Predicted effects of mutations in a nanobody against a MarR-type domain

A glutamate on a helix was the residue this nanobody held most closely at the outset, with lysines and greasy side chains close by. It belongs to the HTH marR-type domain-containing protein from Aeribacillus, possibly one domain of a longer chain; MarR-family proteins are typically DNA-binding regulators of transcription. The complexes described here, and every judgment of better or worse, came from a structure prediction model scoring its own interfaces; nothing was measured at the bench.

Target sequence: MNPTSSSMTELENEFIRIFRDLRNFYTMGKKYGLSRNEFFIMKFLLKNGPQKLSTISQESDISPSFLTGITDQLIEKGYIERNRSKKDRRIVQISLTKKGEETIIAVQQDLIQYMRSKFNAFTEEEIQDLIRLLRKIP
Starting nanobody sequence: QVQLVETGGGLVQAGGSLRLSCATSGFDMDLYIMGWYRQAPGKERELVASITPARRAEYADSVKGRFTISRDNAKNTISLEMNSLKPDDTAVYYCNITDYLSGKAENWGQGTQVTVSS

The predicted pose of the binder on its target:
């Protein structure tokens, strides 16, 4: 059975509404003084541990010169630091400081609470169904 | 829900090595400090090593330089590589998670026995 044109229009409108609300998701880092790119770099380091700048540039598709500016600001804020690798002292890595770790974890907790607030009308079963349906989208 | 399963214990001669592993499920590792504790007969459970989400590790003085804790969030595991083992390292080893922000220890595994013979 093919979906009707009226149901496709309704679906489009719901997605537009949801994407606007994702802007609120983006602003969670802002209350901690983090830009979107700063937030991304700190989350990447939380997930993956200490990393070379080149690795971050490749995974983020951010140019090395732009990334250098972002990391300089994060260092100035005390959120990351540069260290030589213990395995190969020629390699310089960036890593979260204790202050940076505390900050990004606090942001992550706020994001989890935001998601719970948005989906509080759903049962766990409904959340799992939604995930299954969204995965059908190529 | 939250599950922690320790493996890798056994009998080893003094000076030997073992690698313990803790398989985890049911929680987001990025929000927890992961730790290894041990309890010898007649003694209190003591912290051996811990590691934060950002990979900041801490060790009990008695194991510094000999033990290495690591975490692999993609595999949902924490590991303890134990080298230069001593009879005093004989204990049941437990993995545990601690909520990063609250500091509350939440769950314990069943433990794995490590016995170091002289």
């Amino acid at each position: 059975m093919n979906p009707t044109s009226s149901s496709m229009t309704e679906l489009e409108n719901e997605f537009i509404r949801i994407f606007r609300d994702l802007r609120n998701f983006y602003t969670m880092g802002k209350k901690y003084g983090l830009s979107r790119n700063e937030f991304f770099i700190m989350k990447f380091l939380l997930k993956n541990g200490p990393q070379k700048l080149s690795t971050i540039s490749q995974e983020s598709d951010i140019s090395p010169s732009f990334l250098t500016g972002i990391t300089d600001q994060l260092i100035e804020k005390g959120y990351i630091e540069r260290n030589r690798s213990k395995k190969d002292r020629r390699i310089v890595q960036i890593s979260l400081t204790k202050k940076g770790e505390e900050t990004i974890i606090a942001v992550q907790q706020d994001l989890i609470q935001y998601m719970r607030s948005k989906f509080n009308a759903f049962t766990e079963e409904e959340i799992q169904d939604l995930i299954r349906l969204l995965r059908k989208i190529p | 829900q939250v599950q922690l399963v320790e493996t890798g214990g056994g009998l080893v001669q003094a000076g030997g090595s073992l690698r313990l592993s803790c398989a985890t499920s049911g929680f987001d590792m990025d929000l927890y400090i992961m730790g290894w504790y041990r309890q010898a007969p007649g003694k209190e459970r003591e912290l051996v090593a811990s590691i934060t989400p950002a990979r900041r590790a801490e060790y009990a003085d008695s194991v510094k330089g000999r033990f290495t804790i690591s975490r692999d969030n993609a595999k949902n595991t924490i590991s303890l590589e134990m080298n230069s083992l001593k009879p005093d390292d004989t204990a049941v080893y437990y993995c545990n998670i601690t909520d990063y922000l609250s500091g509350k220890a939440e769950n314990w595994g069943q433990g794995t026995q490590v016995t170091v013979s002289s």

Residues are numbered sequentially along each chain, not by an antibody scheme. The glutamate is the target's E101. In the starting design, the binder's T52 and Y100 were modelled hydrogen-bonding to it, and the backbone of A54 did the same. Around it, the binder's P53 lay against the target's L46 and I105, while the side chain of R55 hydrogen-bonded to the backbone of L46 and K47. Each trial below altered the best design so far, called the working design.

Trial 1. The mutations were D30T and S102N. D30, in CDR1, rested against the target's L46; S102, in CDR3, had no lasting contact with the target. The pair was strongly disfavored by the calculation, and the starting design stayed in place. The model gave no dependable placement for the variant, so new contacts can't be described, and the old ones don't explain so large a loss.

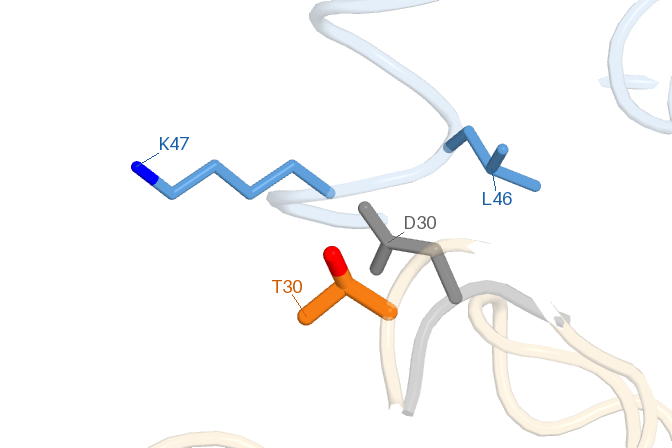
Close-up of D30T near the target's L46 and K47, with the old side chain in gray, the new one in orange and the target's residues in blue. In every panel, a dashed line is a polar contact in that particular model; the description keeps to bonds found in a majority of the models.

Trial 2. L31F in CDR1 was combined with Y100L in CDR3. L31 lay against the target's Q108 and Q109, while Y100 hydrogen-bonded to E101 and also touched E102 and I105. By the model, this variant was far less likely to bind, and it was dropped. Its pose was too uncertain to read. Leucine can't form the side-chain hydrogen bond that tyrosine made to E101, which may have contributed, but the trial doesn't separate the two mutations.

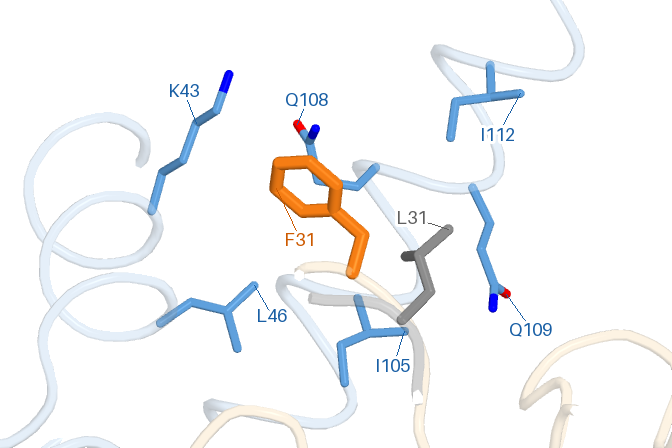
Close-up of L31F with the target's K43, L46, I105, Q108, Q109 and I112.

Trial 3. The mutations were R56Y in CDR2 and A105P in CDR3. R56 packed against the target's K98, and A105 had no steady contact. Together they were predicted to improve binding, and both were carried forward. The side chain of Y56 now hydrogen-bonded to the backbone of L96 and lay against T97 and K98, while P105 still touched nothing steadily. Elsewhere, the side chain of the framework residue N73 gained a hydrogen bond to the backbone of L46. Replacing a positive charge beside a lysine with a neutral aromatic ring probably helped, though A105P may share the credit.

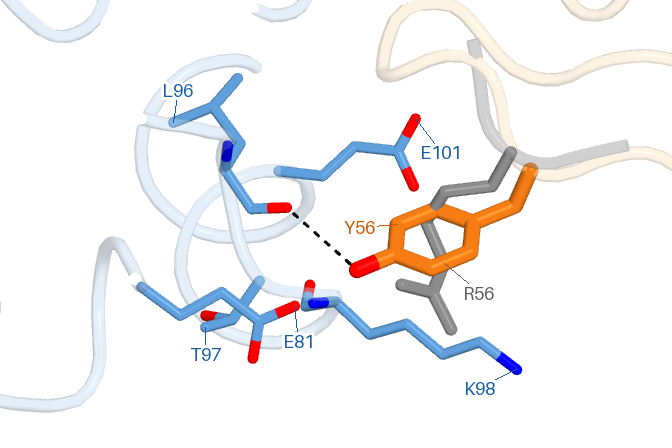
Close-up of R56Y with the target's E81, L96, T97, K98 and E101.

Trial 4. R55P in CDR2 came with L101R in CDR3. R55 had entered the run with side-chain hydrogen bonds to the backbone of the target's L46 and K47 and a contact with G49; L101 packed on I105 and Q109. The pair was predicted to be very harmful, and the working design was kept. No trustworthy pose emerged. Proline can't replace arginine's side-chain hydrogen bonds, a plausible part of the loss, but L101R was never tried alone.

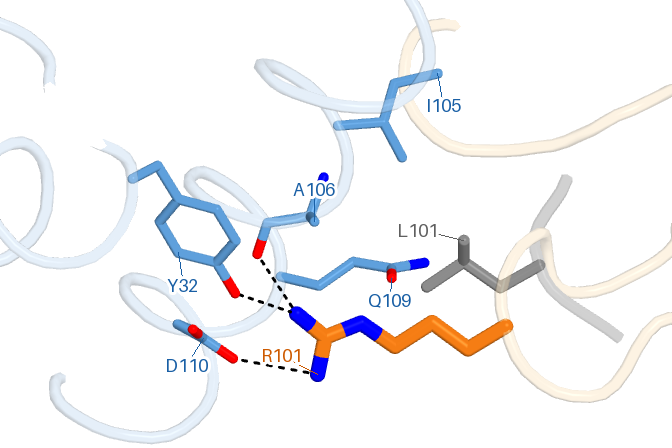
Close-up of L101R with the target's Y32, I105, A106, Q109 and D110.

Trial 5. Y56H was made alone. Y56 was the CDR2 tyrosine that bonded to the backbone of the target's L96 and lay against T97 and K98. Histidine was disfavored by the calculation, a clear step down but not a collapse, and Y56 was retained. H56 kept all the contacts listed for tyrosine, yet N73 lost its hydrogen bond to the backbone of L46. Histidine's smaller ring may have filled the spot less well, but the contacts explain the result only in part.

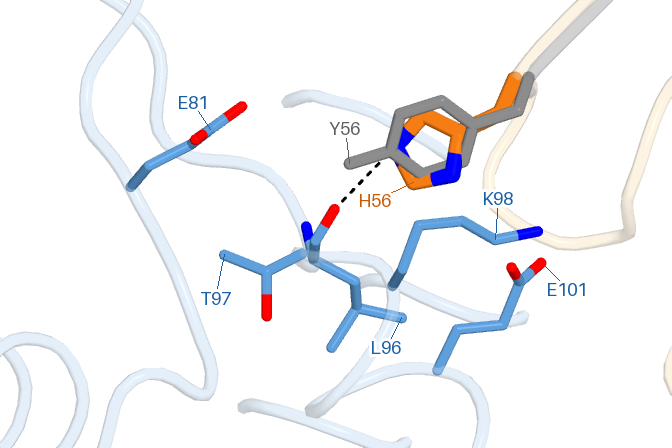
Close-up of Y56H with the target's E81, L96, T97, K98 and E101.

Trial 6. D28G removed a CDR1 side chain that only grazed the target's K47. The model saw essentially no difference, so the mutation was predicted to be harmless, and it was not carried forward. G28 made no steady contact. L31 picked up packing on I105, and N73 moved its hydrogen bond from the backbone of L46 to that of K47. A side chain with so little contact probably had little to lose.

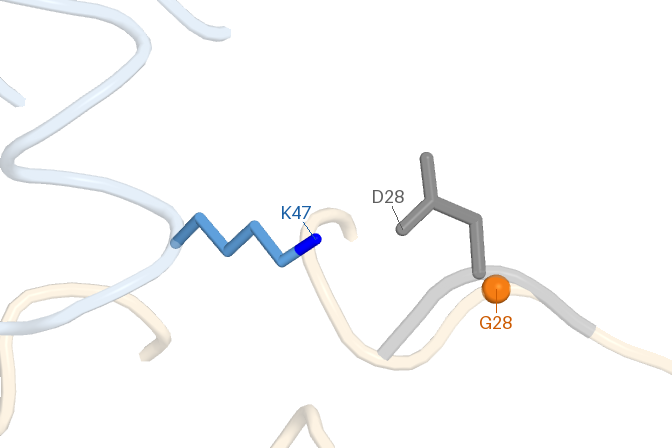
Close-up of D28G beside the target's K47.

Trial 7. P53A in CDR2 was paired with Y100D in CDR3. P53 packed on the target's L46 and I105; Y100 bonded to E101 and touched E102 and I105. The double mutant was predicted to impair binding severely and was set aside. The model could not place it reliably. D100 would lack tyrosine's aromatic ring and bring a negative charge toward two glutamates, a likely problem, though P53A could also have contributed.

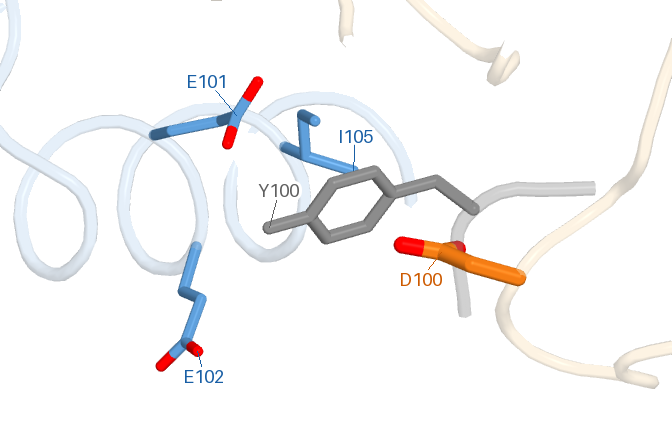
Close-up of Y100D, laid onto the earlier design's pose, with the target's E101, E102 and I105.

Trial 8. The mutations were D30G in CDR1 and D99L in CDR3. In the working design D30 packed on the target's L46 and K47 and formed a salt bridge with K47, while D99 made only slight contact with Q109. The calculation came down heavily against the pair, and neither was kept. The variant's contacts could not be resolved. Glycine has no side chain to meet L46 or K47, which probably cost something, but the share owed to D99L is unknown.

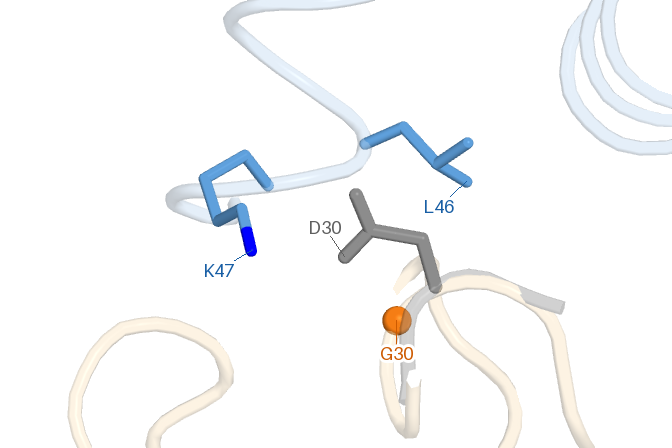
Close-up of D30G, laid onto the earlier design's pose, with the target's L46 and K47.

Trial 9. Y100N changed the CDR3 tyrosine by itself, at the residue that bonded to the target's E101 and packed on E101, E102 and I105. By the model, the variant was far less likely to bind, and Y100 remained. Again there was no pose worth interpreting. Asparagine is polar and uncharged but has no aromatic ring, so the loss of that broad surface is a reasonable explanation.

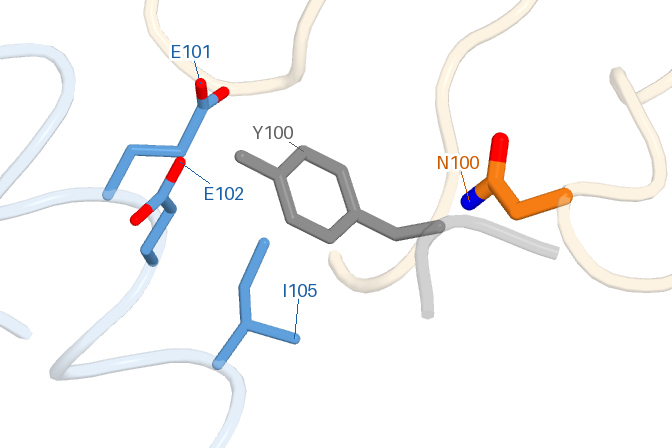
Close-up of Y100N, laid onto the earlier design's pose, with the target's E101, E102 and I105.

Trial 10. Two CDR2 mutations were combined, P53Y and Y56R. P53 sat on the target's L46 and I105; Y56 bonded to the backbone of L96 and touched T97 and K98. The pair was strongly disfavored by the calculation, leaving the working design unchanged. The model found no settled arrangement. Arginine had occupied position 56 in the starting design, so P53Y, with its much larger side chain, may have done much of the damage, but this was not isolated.

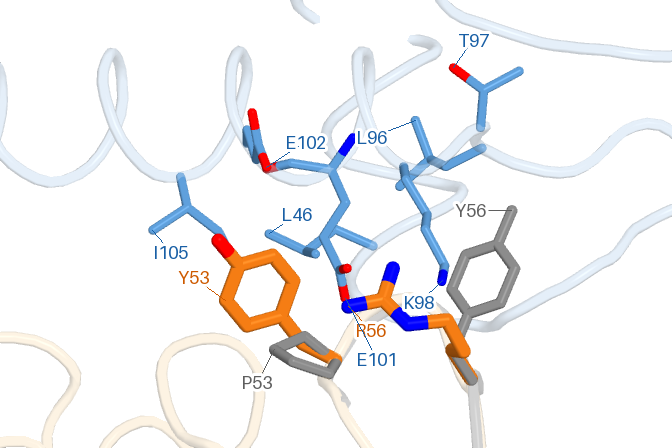
Close-up of Y56R and P53Y, laid onto the earlier design's pose, with the target's L46, L96, T97, K98, E101, E102 and I105.

Trial 11. D30W in CDR1 was joined by L101N in CDR3. D30 touched the target's L46 and K47 and formed the salt bridge with K47; L101 packed on I105 and Q109. The combination was predicted to be helpful, and both mutations entered the working design. W30 now packed on K43, L46, K47 and Q108, while N101 hydrogen-bonded to Q109. N73 again bonded to the backbone of K47 instead of L46. The large aromatic surface of W30 probably made up for the lost salt bridge, although the trial can't divide the gain between the two mutations.

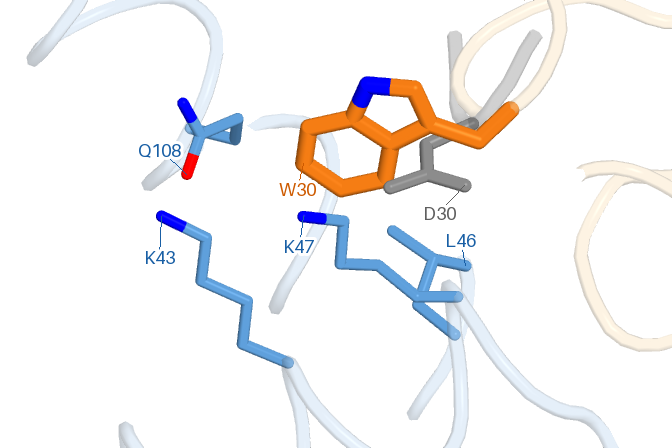
Close-up of D30W with the target's K43, L46, K47 and Q108.

Trial 12. P53D was made alone, replacing the CDR2 proline that packed on the target's L46 and I105. It was predicted to be very harmful, and the proline stayed. The variant had no pose firm enough to describe. A charged aspartate is a poor match for two greasy side chains, the likeliest reason for the loss.

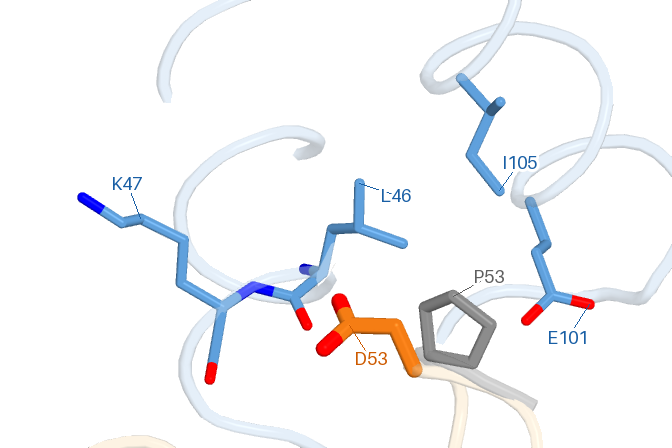
Close-up of P53D, laid onto the earlier design's pose, with the target's L46, K47, E101 and I105.

Trial 13. L31Y in CDR1 was combined with N101L, which restored the original CDR3 leucine. L31 packed on the target's Q108, and N101 hydrogen-bonded to Q109. The pair was predicted to impair binding by a wide margin and was not adopted. Here the contacts could be read: Y31 packed on Q108 and I112, L101 packed on I105 and Q109, and W30 lost its contact with Q108. Leucine can't replace asparagine's side-chain hydrogen bond, but the contacts don't fully explain such a large drop.

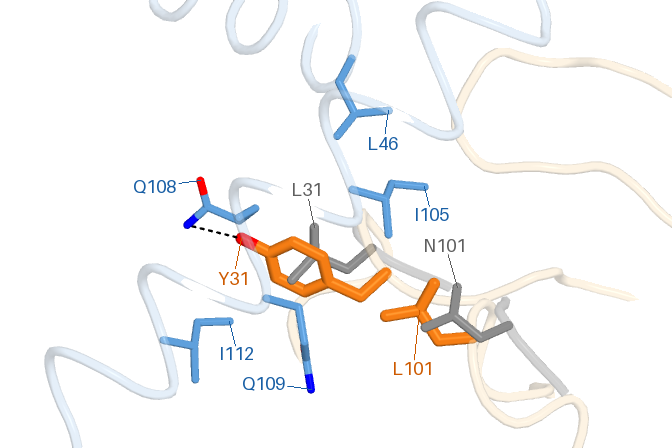
Close-up of L31Y and N101L with the target's L46, I105, Q108, Q109 and I112.

Trial 14. P53V and Y56Q were both in CDR2. P53 packed on the target's L46 and I105, while the side chain of Y56 bonded to the backbone of L96 and K98 and packed on T97 and K98. The model judged this variant much less likely to bind, so both original residues remained. No reliable pose was obtained. Glutamine lacks tyrosine's aromatic ring, a possible weakness beside T97 and K98, but P53V may have mattered as much or more.

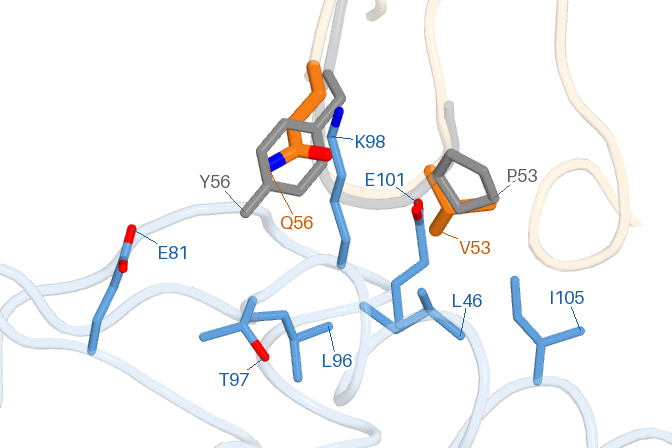
Close-up of Y56Q and P53V, laid onto the earlier design's pose, with the target's L46, E81, L96, T97, K98, E101 and I105.

Trial 15. G103K placed a lysine in CDR3 where the glycine had no steady contact with the target. The mutation was favored by the calculation and became part of the working design. K103 made no steady contact either, so the interface offers no explanation for the gain.

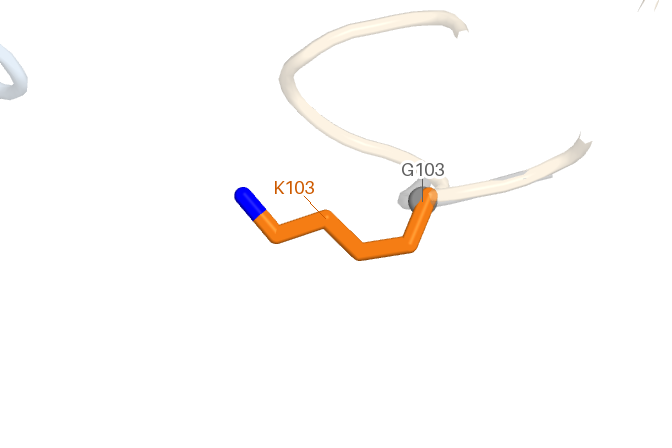
Close-up of G103K, with no target residue close enough to be drawn.

The best design of the run was therefore the starting nanobody with D30W, R56Y, L101N, G103K and A105P. It was predicted to be a much better binder than the starting design, with moderate confidence in the modelled interface.

Final nanobody sequence: QVQLVETGGGLVQAGGSLRLSCATSGFDMWLYIMGWYRQAPGKERELVASITPARYAEYADSVKGRFTISRDNAKNTISLEMNSLKPDDTAVYYCNITDYNSKKPENWGQGTQVTVSS

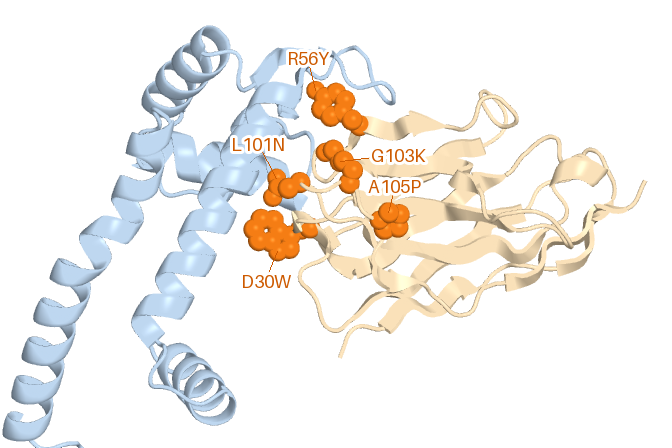
The whole final complex, with the target in pale blue, the binder in pale orange and the side chains that differ from the start as orange spheres.

What the predictions favor for this target is a binder that holds E101 while covering the greasy and lysine-lined surface around it. Y100 was the clearest requirement: asparagine failed there alone, and leucine and aspartate failed in pairs, so an aromatic residue that can also hydrogen-bond to E101 is the safest choice. T52 and the backbone of A54 also held E101, but neither residue was varied. P53 should stay a compact, nonpolar fit against L46 and I105; aspartate failed alone, while alanine, tyrosine and valine failed only in company.

Position 56 favored tyrosine, which reached the backbone of L96 and packed beside K98; histidine alone was worse. At position 30, broad aromatic packing across K43, L46, K47 and Q108 looked promising, but tryptophan was tried only with L101N. Asparagine at 101 could hydrogen-bond to Q109, with the same doubt about credit. Leucine at 31 and arginine at 55 are best left alone for now, since their replacements failed only in pairs. D28 appeared dispensable. The gain from G103K is a prediction without a visible cause, and A105P was never separated from R56Y, so neither supports a general rule.